The binder, an antibody Fv, covers a surface formed by the opening strand and two neighbouring helices of a plasmid stabilization protein from the Bacteroidota/Chlorobiota group. All structures and outcomes here are computed predictions, not measurements.

Target: MYSIEVKKSALKELAQITLPYSRKIVEAIDNLATNPRPEGVKKLKGEEAFRIRVADYRIIYTIEDVIKIVEVQRIRHRKDAYKG

Starting design: VH: QVQLVQSGAEVKKPGSSVKVSCKASGGDFDGAVIGWVRQAPGQGLEWVGSVIFLIGLPNYARKFQGRVTITADKSSNIAYMELTSLRFEDTAVYYCARGRSGNGLTIREWLASALDVWGQGTTVTVSS VL: QSALTQPPSASGSPGQSVTISCTGTYNNIGPDNGVSWYQQHAGKVPKLMIFEDSKRPSGVPDRFSGSKSGNTASLTVSGLQAEDEADYYCSSYDYSLKYAVFGGGTKLTVL

Modelled complex:
């Protein structure tokens, strides 16, 4: 089972998301502990990160298989995914 | 200093409802869990449920499922616990408590936090 | 019913050591569960003494120590003092239930 870590910046992004979407996002993140590469996952070009989708949100995370850590980097709405 | 201040004592009739407030002050509650624990006279501590404060996501002990609602108001830093269909055995002191948070927060910390700051308790007496 | 089992009472003389046990299952006391211990004096609010099996919050004396082996956690109080007389509760998160559980409590008497 992988340990789940959430960057403080990603936690702040989650704080701006209301129910029911915040619950769906938390559930998707928790599921990464048992399956860090779920169906529909995409590896991002240009960085060592993965993306899953929950409704209109994208959850961007890294996987460290040797030490079994998933770290959530950012949570972005589809329209905001390319902002810096 | 982080503080939790609860609403005052309540005397209620069987079948009624009670809503206890828990105001948090003196700290950052991002990533905090507010837990609710009760203690009947002469008895031990019993978990009621909690809310992840930042996102308003509750969880409830099975015993209270369907009778309890736990909420958080981020704008005022107040958590609430409402218990409905009160019974004589619901007579207890109800505590709110903050789940301990660290710098690099994890989902596990949200679900499994130790309770490091406690409110003063709210006595709820159910009598006819 | 998920239960953490504690002895209902324990006792020791001033200066002795006492160990209070807390036994659970794989789902609530295991490799991935942090065990917490709370002290409650009569008429007072509970106070966190140990978290994550063995860590002490700031201000808790080092004569309070925690350990875990298999599905049993232990709180050891060494150098007993009269002020240690209180009720002690263990607690952990149960991954099957998905919420915290408490032990039934142990009344520690200093003789």
């Amino acid at each position: 089972m992988y340990s789940i870590e959430v960057k403080k910046s990603a936690l702040k992004e989650l704080a701006q998301i209301t129910l029911p979407y915040s619950r769906k996002i938390v559930e998707a993140i928790d599921n990464l502990a048992t399956n860090p590469r779920p169906e529909g996952v995409k590896k991002l070009k240009g960085e060592e990160a993965f993306r899953i989708r929950v409704a209109d949100y994208r959850i961007i995370y890294t996987i460290e298989d040797v030490i079994k850590i998933v770290e959530v980097q950012r949570i972005r709405h589809r329209k905001d995914a390319y902002k810096g | 200093q982080v503080q939790l201040v609860q609403s005052g004592a309540e005397v209620k009739k069987p079948g009624s409802s009670v809503k206890v407030s828990c105001k948090a002050s003196g700290g950052d509650f991002d990533g905090a869990v507010i837990g609710w624990v009760r203690q009947a006279p002469g008895q031990g501590l019993e978990w009621v449920g909690s809310v992840i404060f930042l996102i308003g996501l509750p969880n409830y002990a099975r015993k209270f499922q369907g009778r309890v609602t736990i909420t958080a108001d981020k704008s005022s830093n107040i958590a609430y616990m409402e218990l409905t269909s009160l019974r004589f055995e619901d007579t207890a002191v109800y505590y709110c408590a903050r789940g301990r948070s660290g710098n690099g927060l994890t989902i596990r910390e949200w679900l499994a936090s130790a309770l490091d700051v406690w409110g003063q308790g709210t006595t709820v007496t159910v009598s006819s | 019913q998920s239960a953490l089992t504690q002895p209902p009472s324990a006792s020791g003389s001033p200066g002795q050591s006492v160990t209070i046990s807390c036994t659970g299952t794989y789902n609530n006391i295991g490799p991935d569960n942090g065990v917490s211990w709370y002290q409650q004096h009569a008429g007072k609010v509970p106070k966190l003494m140990i978290f994550e099996d063995s860590k002490r919050p700031s201000g808790v004396p080092d004569r309070f120590s925690g350990s875990k082996s298999g599905n049993t956690a232990s709180l050891t109080v060494s150098g007993l003092q009269a002020e240690d007389e209180a009720d002690y509760y263990c607690s952990s998160y149960d991954y099957s239930l998905k919420y915290a559980v408490f032990g039934g409590g142990t009344k520690l008497t200093v003789l």

Numbering runs sequentially along each chain, not by an antibody scheme. Binder residues are marked heavy or light; all others belong to the target. Each round edits the running best and is compared with it.

## Round 1

Problem: What do heavy Gly31Glu, Leu54Ile and Ile107Phe do to the starting design?

Solution: The design ranks far higher and becomes the running best. In CDR-H3, heavy Ile107 touched Val6 and Ile29; phenylalanine also reaches Leu11, Val26 and Asp30. The backbones of heavy Phe107 and Arg108 gain hydrogen bonds to Asp30. Heavy Glu31 in CDR-H1 grazes Lys8 and Leu11, while heavy Ile54 in CDR-H2 keeps Leu11 but loses Ala15. The ring plausibly fills the hydrophobic patch between strand and helices, though no edit is isolated.

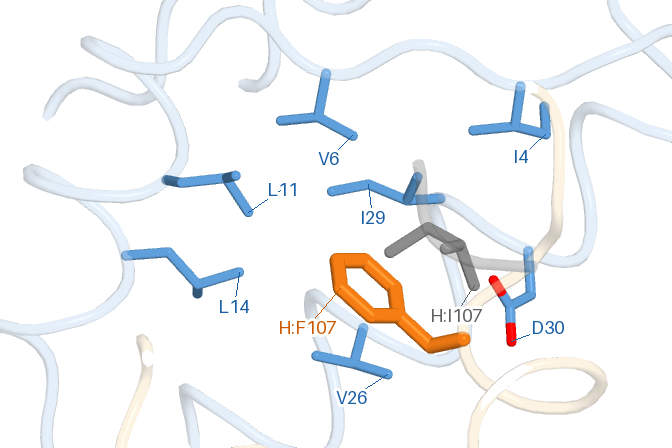
Heavy Ile107Phe is shown with Val6, Leu11, Val26, Ile29 and Asp30, the old side chain gray, the new one orange and target residues blue. Throughout, dashed lines are the polar contacts of just the one model drawn; the text goes by what most predictions agree on, which may be fewer bonds.

## Round 2

Problem: How do heavy Asp28Gln, Glu31Lys and Phe107Met fare?

Solution: They rank far lower and are dropped. Of the ring's contacts, heavy Met107 keeps only Val26, and heavy Arg108 loses its backbone bond to Asp30. Heavy Lys31 rests against Leu11, and heavy 28 makes no lasting contact either way. A flexible chain probably replaces a broad ring poorly.

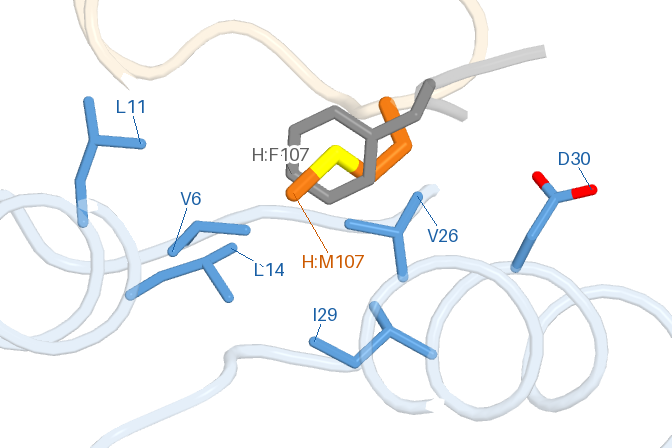
Heavy Phe107Met is shown with Val6, Leu11, Val26 and Ile29.

## Round 3

Problem: What follows from heavy Asn103Ser with light Gly34Leu?

Solution: The pair ranks higher and is carried forward. Heavy Asn103 in CDR-H3 merely lay against Glu5; serine hydrogen-bonds to it, as does the backbone of heavy Gly104. A smaller residue may let the loop settle against the strand. Light 34 in CDR-L1 stays off the target, but an indirect effect is possible.

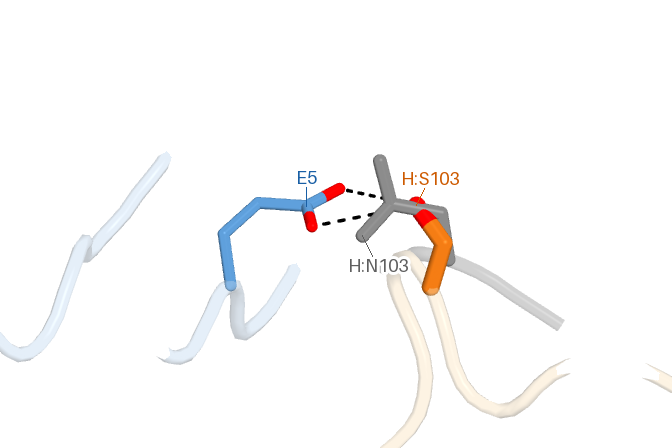
Heavy Asn103Ser is shown with Glu5.

## Round 4

Problem: Where do heavy Pro58Thr and Arg108Met leave the design?

Solution: It ranks higher, making a new running best. Heavy 58 in CDR-H2 keeps its backbone hydrogen bond to Arg23. Heavy Met108 gives up arginine's salt bridge with Asp30 but retains the backbone bond, so that charge pair appears dispensable. Heavy Ile54 adds contact with Leu11, while heavy Leu57 leaves Arg23. These shifts do not clearly explain the gain.

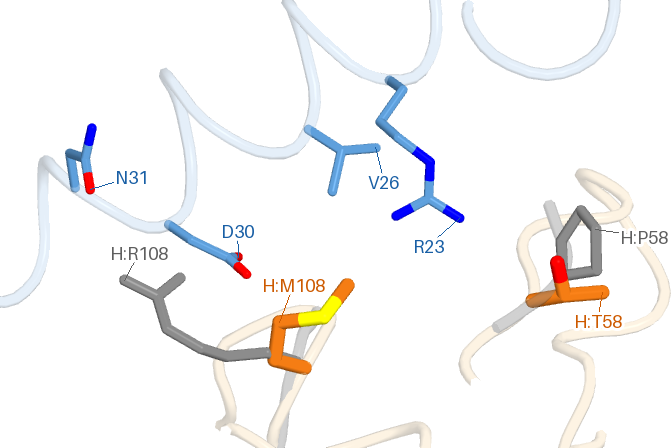
Heavy Arg108Met and Pro58Thr are shown with Arg23 and Asp30.

## Round 5

Problem: What happens with heavy Ser103Lys and Phe107Asn?

Solution: The design ranks far lower and is discarded. Heavy Ser103 bonded to Glu5, and heavy Phe107 spanned the hydrophobic patch, by now including Leu14. The variant has no reliably predicted placement, so its contacts cannot be read. A polar amide would probably suit that patch badly.

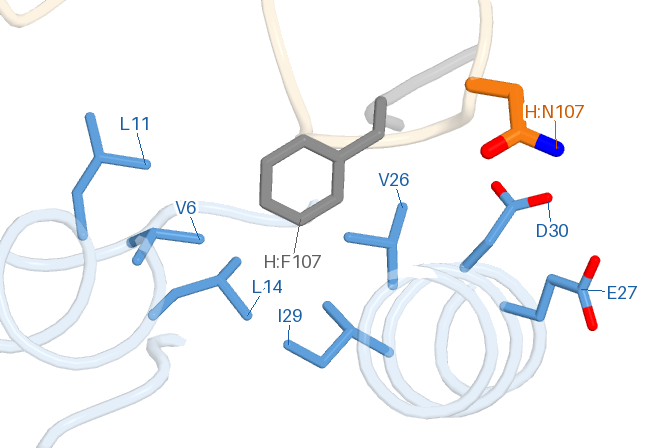
Heavy Phe107Asn is shown with Val6, Leu11, Leu14, Val26 and Ile29.

## Round 6

Problem: How does the design respond to heavy Ile54Leu and light Tyr95Ser?

Solution: Its rank hardly moves, and the running best stays. Either isomer at heavy 54 meets Leu11. In CDR-L3, light Ser95 loses tyrosine's contact with Met1, which seems to matter little.

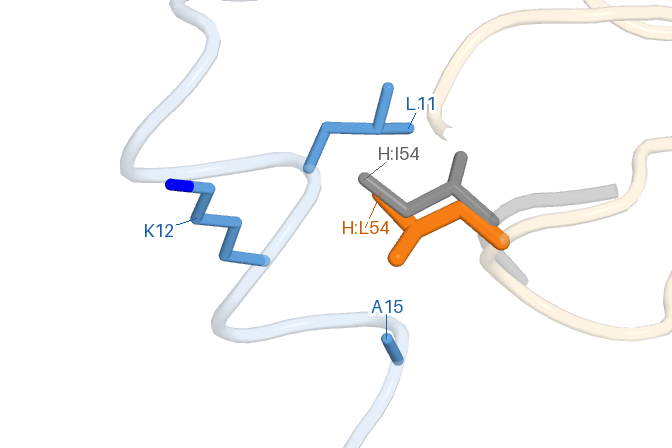
Heavy Ile54Leu is shown with Leu11, Lys12 and Ala15.

## Round 7

Problem: What comes of heavy Gly104Leu and Leu105Tyr?

Solution: These rank lower and are not kept. Heavy Gly104 hydrogen-bonded through its backbone to Ile4 and Glu5; leucine only brushes the strand, and heavy Ser103 loses Glu5 too. Heavy Tyr105 takes over a backbone bond with Ile4, apparently without compensating. A side chain at heavy 104 may obstruct the loop's close approach.

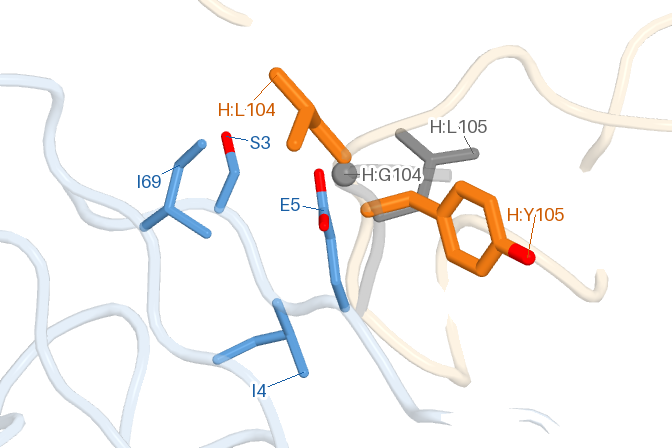
Heavy Gly104Leu and Leu105Tyr are shown with Ser3, Ile4 and Glu5.

## Round 8

Problem: What is the effect of heavy Leu105Arg and Phe107Tyr with light Asp32Ala?

Solution: The trio ranks far lower and is set aside. Heavy Tyr107 keeps phenylalanine's contacts, heavy 105 still skims Ile4, and light 32 loses only a faint touch on Met1. The contacts do not explain the fall. Burying a hydroxyl among hydrophobic residues could be costly, but the other edits may contribute.

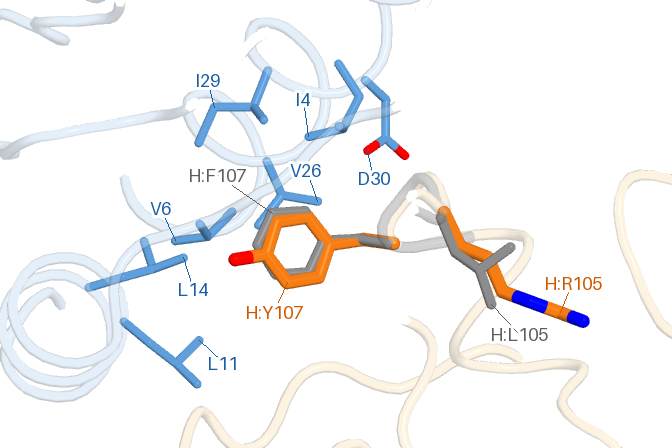
Heavy Phe107Tyr and Leu105Arg are shown with Ile4, Val6, Leu11 and Ile29.

## Round 9

Problem: How do heavy Gly102Ala and Ser103Ala compare?

Solution: They rank about level, leaving the running best in place. Heavy 102 loses a marginal contact with Ile4, and heavy Ala103 only grazes Glu5. Serine's hydrogen bond may therefore count for less than its small size.

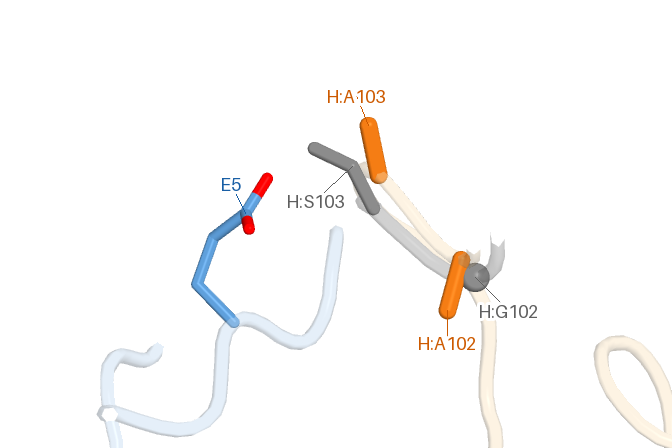
Heavy Ser103Ala and Gly102Ala are shown with Glu5.

## Round 10

Problem: What results from heavy Ile55Leu and Leu105Tyr with light Tyr95Val?

Solution: The ranking is essentially unchanged, and none is adopted. In CDR-H2, heavy Leu55 covers Leu11, Leu14 and Ala15 as isoleucine did. Light Val95 loses Met1, and heavy Tyr105 stays lightly against Ile4. Tolerance of this tyrosine points to heavy Gly104Leu as the likelier cost in round 7.

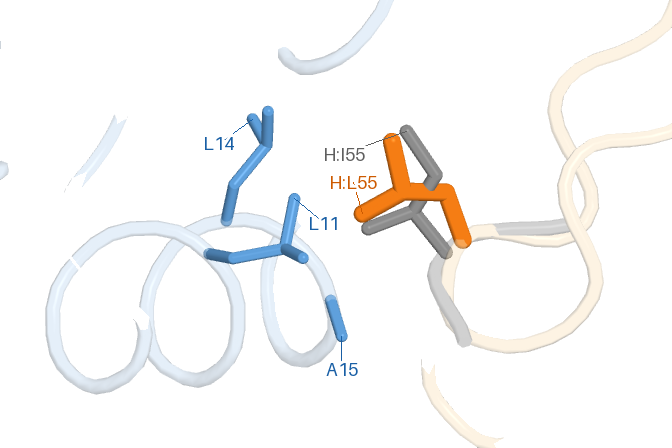
Heavy Ile55Leu is shown with Leu11, Leu14 and Ala15.

## Round 11

Problem: Where do heavy Ile55Met, Gly102Asn and Glu109Tyr land?

Solution: They rank far lower and are left behind. Heavy Met55 holds Leu14 and Ala15 but loses Leu11. Heavy Asn102 and Tyr109 make no lasting target contact, yet the bond from heavy Ser103 to Glu5 disappears. Thinner helix coverage and a disturbed CDR-H3 may both contribute.

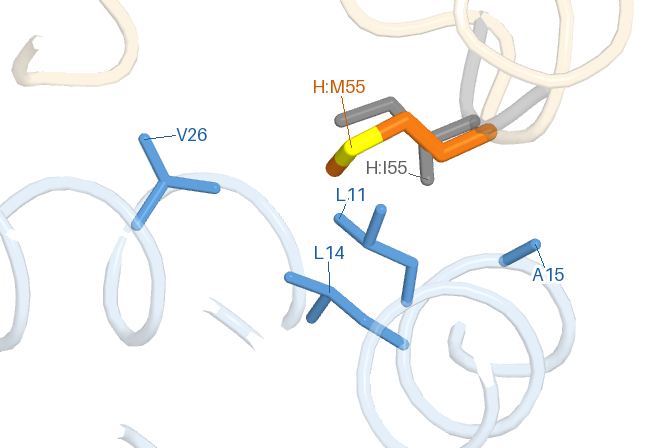
Heavy Ile55Met is shown with Leu11, Leu14 and Ala15.

## Round 12

Problem: What do heavy Thr58Asp and Thr106Val bring alongside light Tyr95Arg?

Solution: The variant ranks far lower, so the running best holds. Heavy Asp58 adds a salt bridge to Arg23, heavy Val106 keeps threonine's contact with Asp30, and light Arg95 loses Met1. The contacts offer no clear cause, though valine removes a hydroxyl beside an acidic residue.

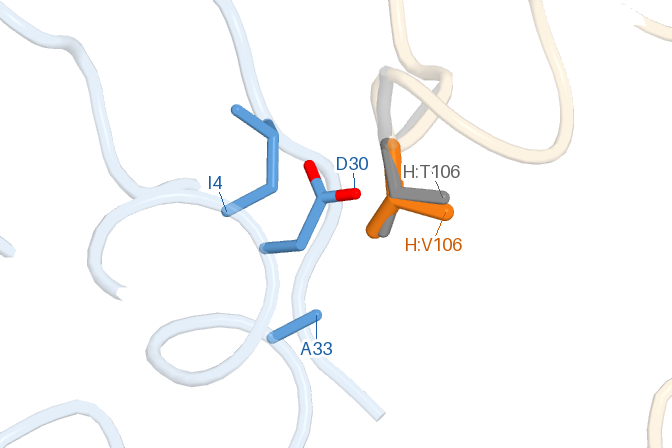
Heavy Thr106Val is shown with Ile4, Asp30 and Ala33.

## Round 13

Problem: How does heavy Ile55Val fare with Thr106Ile?

Solution: This pair ranks far lower and is dropped. The shorter heavy Val55 keeps Leu11 and Leu14 but no longer reaches Ala15. Heavy Ile106 still adjoins Asp30, again placing a nonpolar group by a charge. Either edit could be responsible.

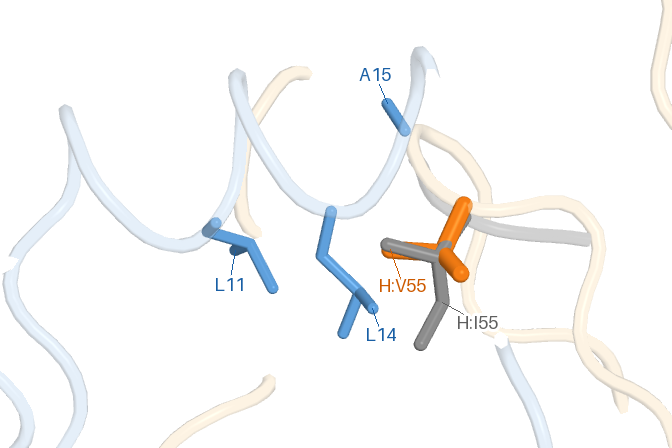
Heavy Ile55Val is shown with Leu11, Leu14 and Ala15.

## Round 14

Problem: What changes with heavy Thr58Ile and Phe107Leu?

Solution: The design ranks far lower, and neither edit stays. Heavy Ile58 preserves the backbone bond to Arg23. Heavy Leu107 retains Val26, Ile29 and its backbone bond to Asp30 but loses Val6, Leu11 and Leu14. Heavy Trp110 shifts from Leu11 to Val6, and heavy Ser103 and Gly104 lose their bonds to Glu5. Leucine seems too small to span the patch.

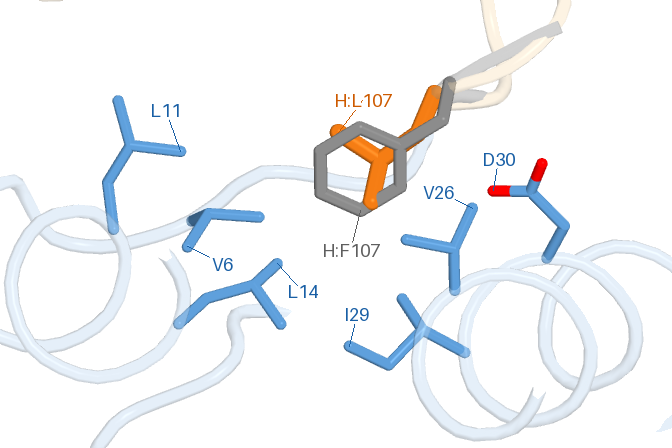
Heavy Phe107Leu is shown with Val6, Leu11, Leu14, Val26 and Ile29.

## Round 15

Problem: How do heavy Gly104Tyr and Leu105Ile perform?

Solution: They rank lower and are not retained. Heavy Tyr104 lies against Ser3, Glu5 and Ile69, but glycine's backbone bonds vanish, as does heavy Ser103's bond to Glu5. Heavy 105 still only brushes Ile4. Added side-chain contact apparently cannot replace close backbone pairing.

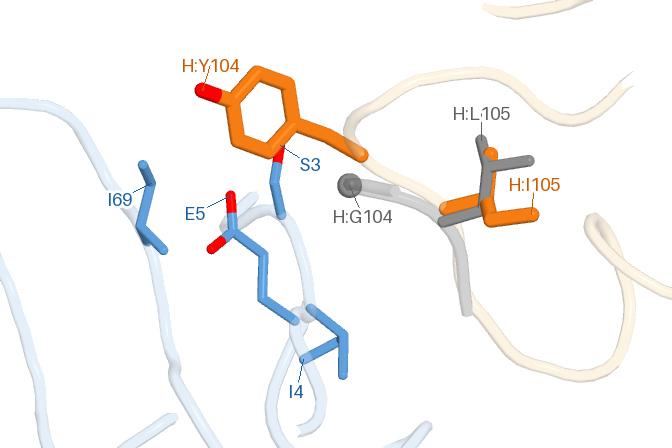
Heavy Gly104Tyr and Leu105Ile are shown with Ser3, Ile4, Glu5 and Ile69.

## Round 16

Problem: What follows from heavy Thr58Pro and Ser103Gly with light Tyr95Ser?

Solution: The design ranks much the same, and the running best stands. Heavy Pro58 keeps the backbone bond to Arg23, which heavy Leu57 touches again. Heavy Gly103 only skims Glu5, and light Ser95 leaves Met1. This hints that threonine at heavy 58 was not essential to the gain in round 4.

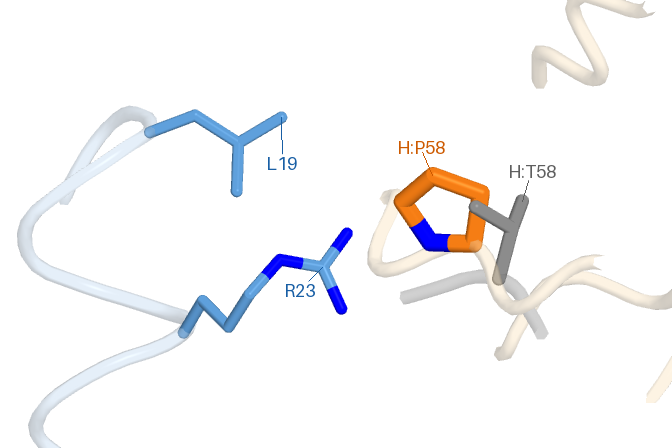
Heavy Thr58Pro is shown with Leu19 and Arg23.

## Round 17

Problem: What is the outcome of heavy Ile54Val with light Tyr95Leu?

Solution: The rank holds about steady, so neither is carried forward. Heavy Val54 still meets Leu11, suggesting that a smaller aliphatic group suffices. Light Leu95 loses Met1 at no evident cost.

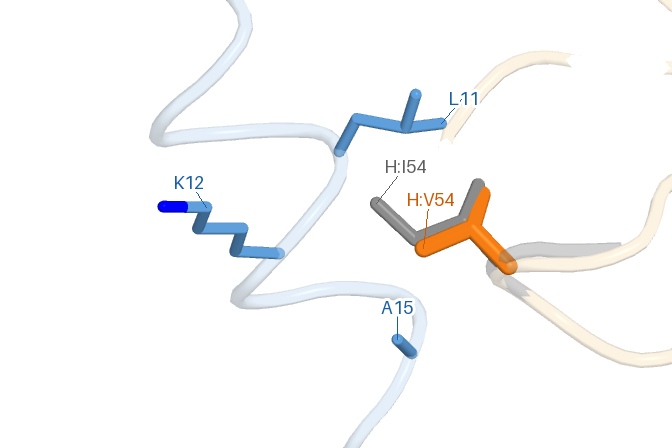
Heavy Ile54Val is shown with Leu11, Lys12 and Ala15.

## Round 18

Problem: Where do heavy Ile54Thr and Thr106Lys place the design?

Solution: It ranks far lower and is discarded. Polar heavy Thr54 only grazes Leu11 and Ala15. Heavy Lys106 reaches Asp30 and Ala33 without a salt bridge, heavy Gly104 loses its bond to Glu5, and heavy Phe107 loses packing with Asp30. A new salt bridge from heavy Asp28 to Lys8 does not compensate. Weaker hydrophobic contact and a displaced CDR-H3 are both plausible causes.

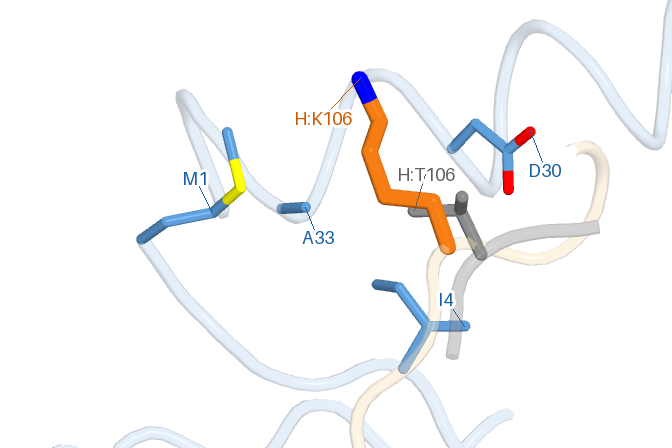
Heavy Thr106Lys is shown with Asp30 and Ala33.

## What this target wants

The best design overall comes from round 4. It carries heavy Gly31Glu, Leu54Ile, Pro58Thr, Asn103Ser, Ile107Phe and Arg108Met, plus light Gly34Leu, and ranks far higher than the start, with a confidently predicted interface.

Final design: VH: QVQLVQSGAEVKKPGSSVKVSCKASGGDFDEAVIGWVRQAPGQGLEWVGSVIFIIGLTNYARKFQGRVTITADKSSNIAYMELTSLRFEDTAVYYCARGRSGSGLTFMEWLASALDVWGQGTTVTVSS VL: QSALTQPPSASGSPGQSVTISCTGTYNNIGPDNLVSWYQQHAGKVPKLMIFEDSKRPSGVPDRFSGSKSGNTASLTVSGLQAEDEADYYCSSYDYSLKYAVFGGGTKLTVL

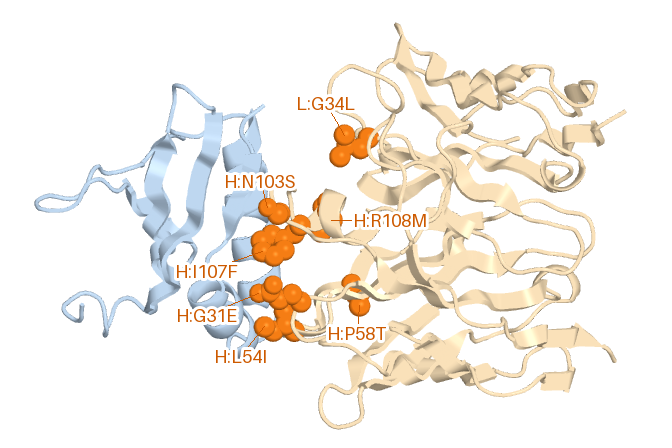
The whole final complex shows the target in pale blue, the binder in pale orange and side chains that differ from the start as orange spheres.

The predictions favor phenylalanine at heavy 107, spanning Val6, Leu11, Leu14, Val26 and Ile29, with the backbones of heavy 107 and 108 bonding to Asp30. Along the strand, they favor glycine at heavy 104 and a small residue at heavy 103. Against the first helix, they favor isoleucine, leucine or valine at heavy 54 and isoleucine or leucine at heavy 55, with heavy Glu31 and Trp110 also meeting Leu11. Threonine is the safest choice at heavy 106, while heavy 58 reaches Arg23 through its backbone and light 95 accepts several side chains.

Because edits came in groups, individual blame remains an inference. Still, the predictions argue against replacing heavy Phe107 or Thr106, adding bulk at heavy 104, putting a polar residue at heavy 54, or counting on new salt bridges to offset lost hydrophobic and backbone contacts.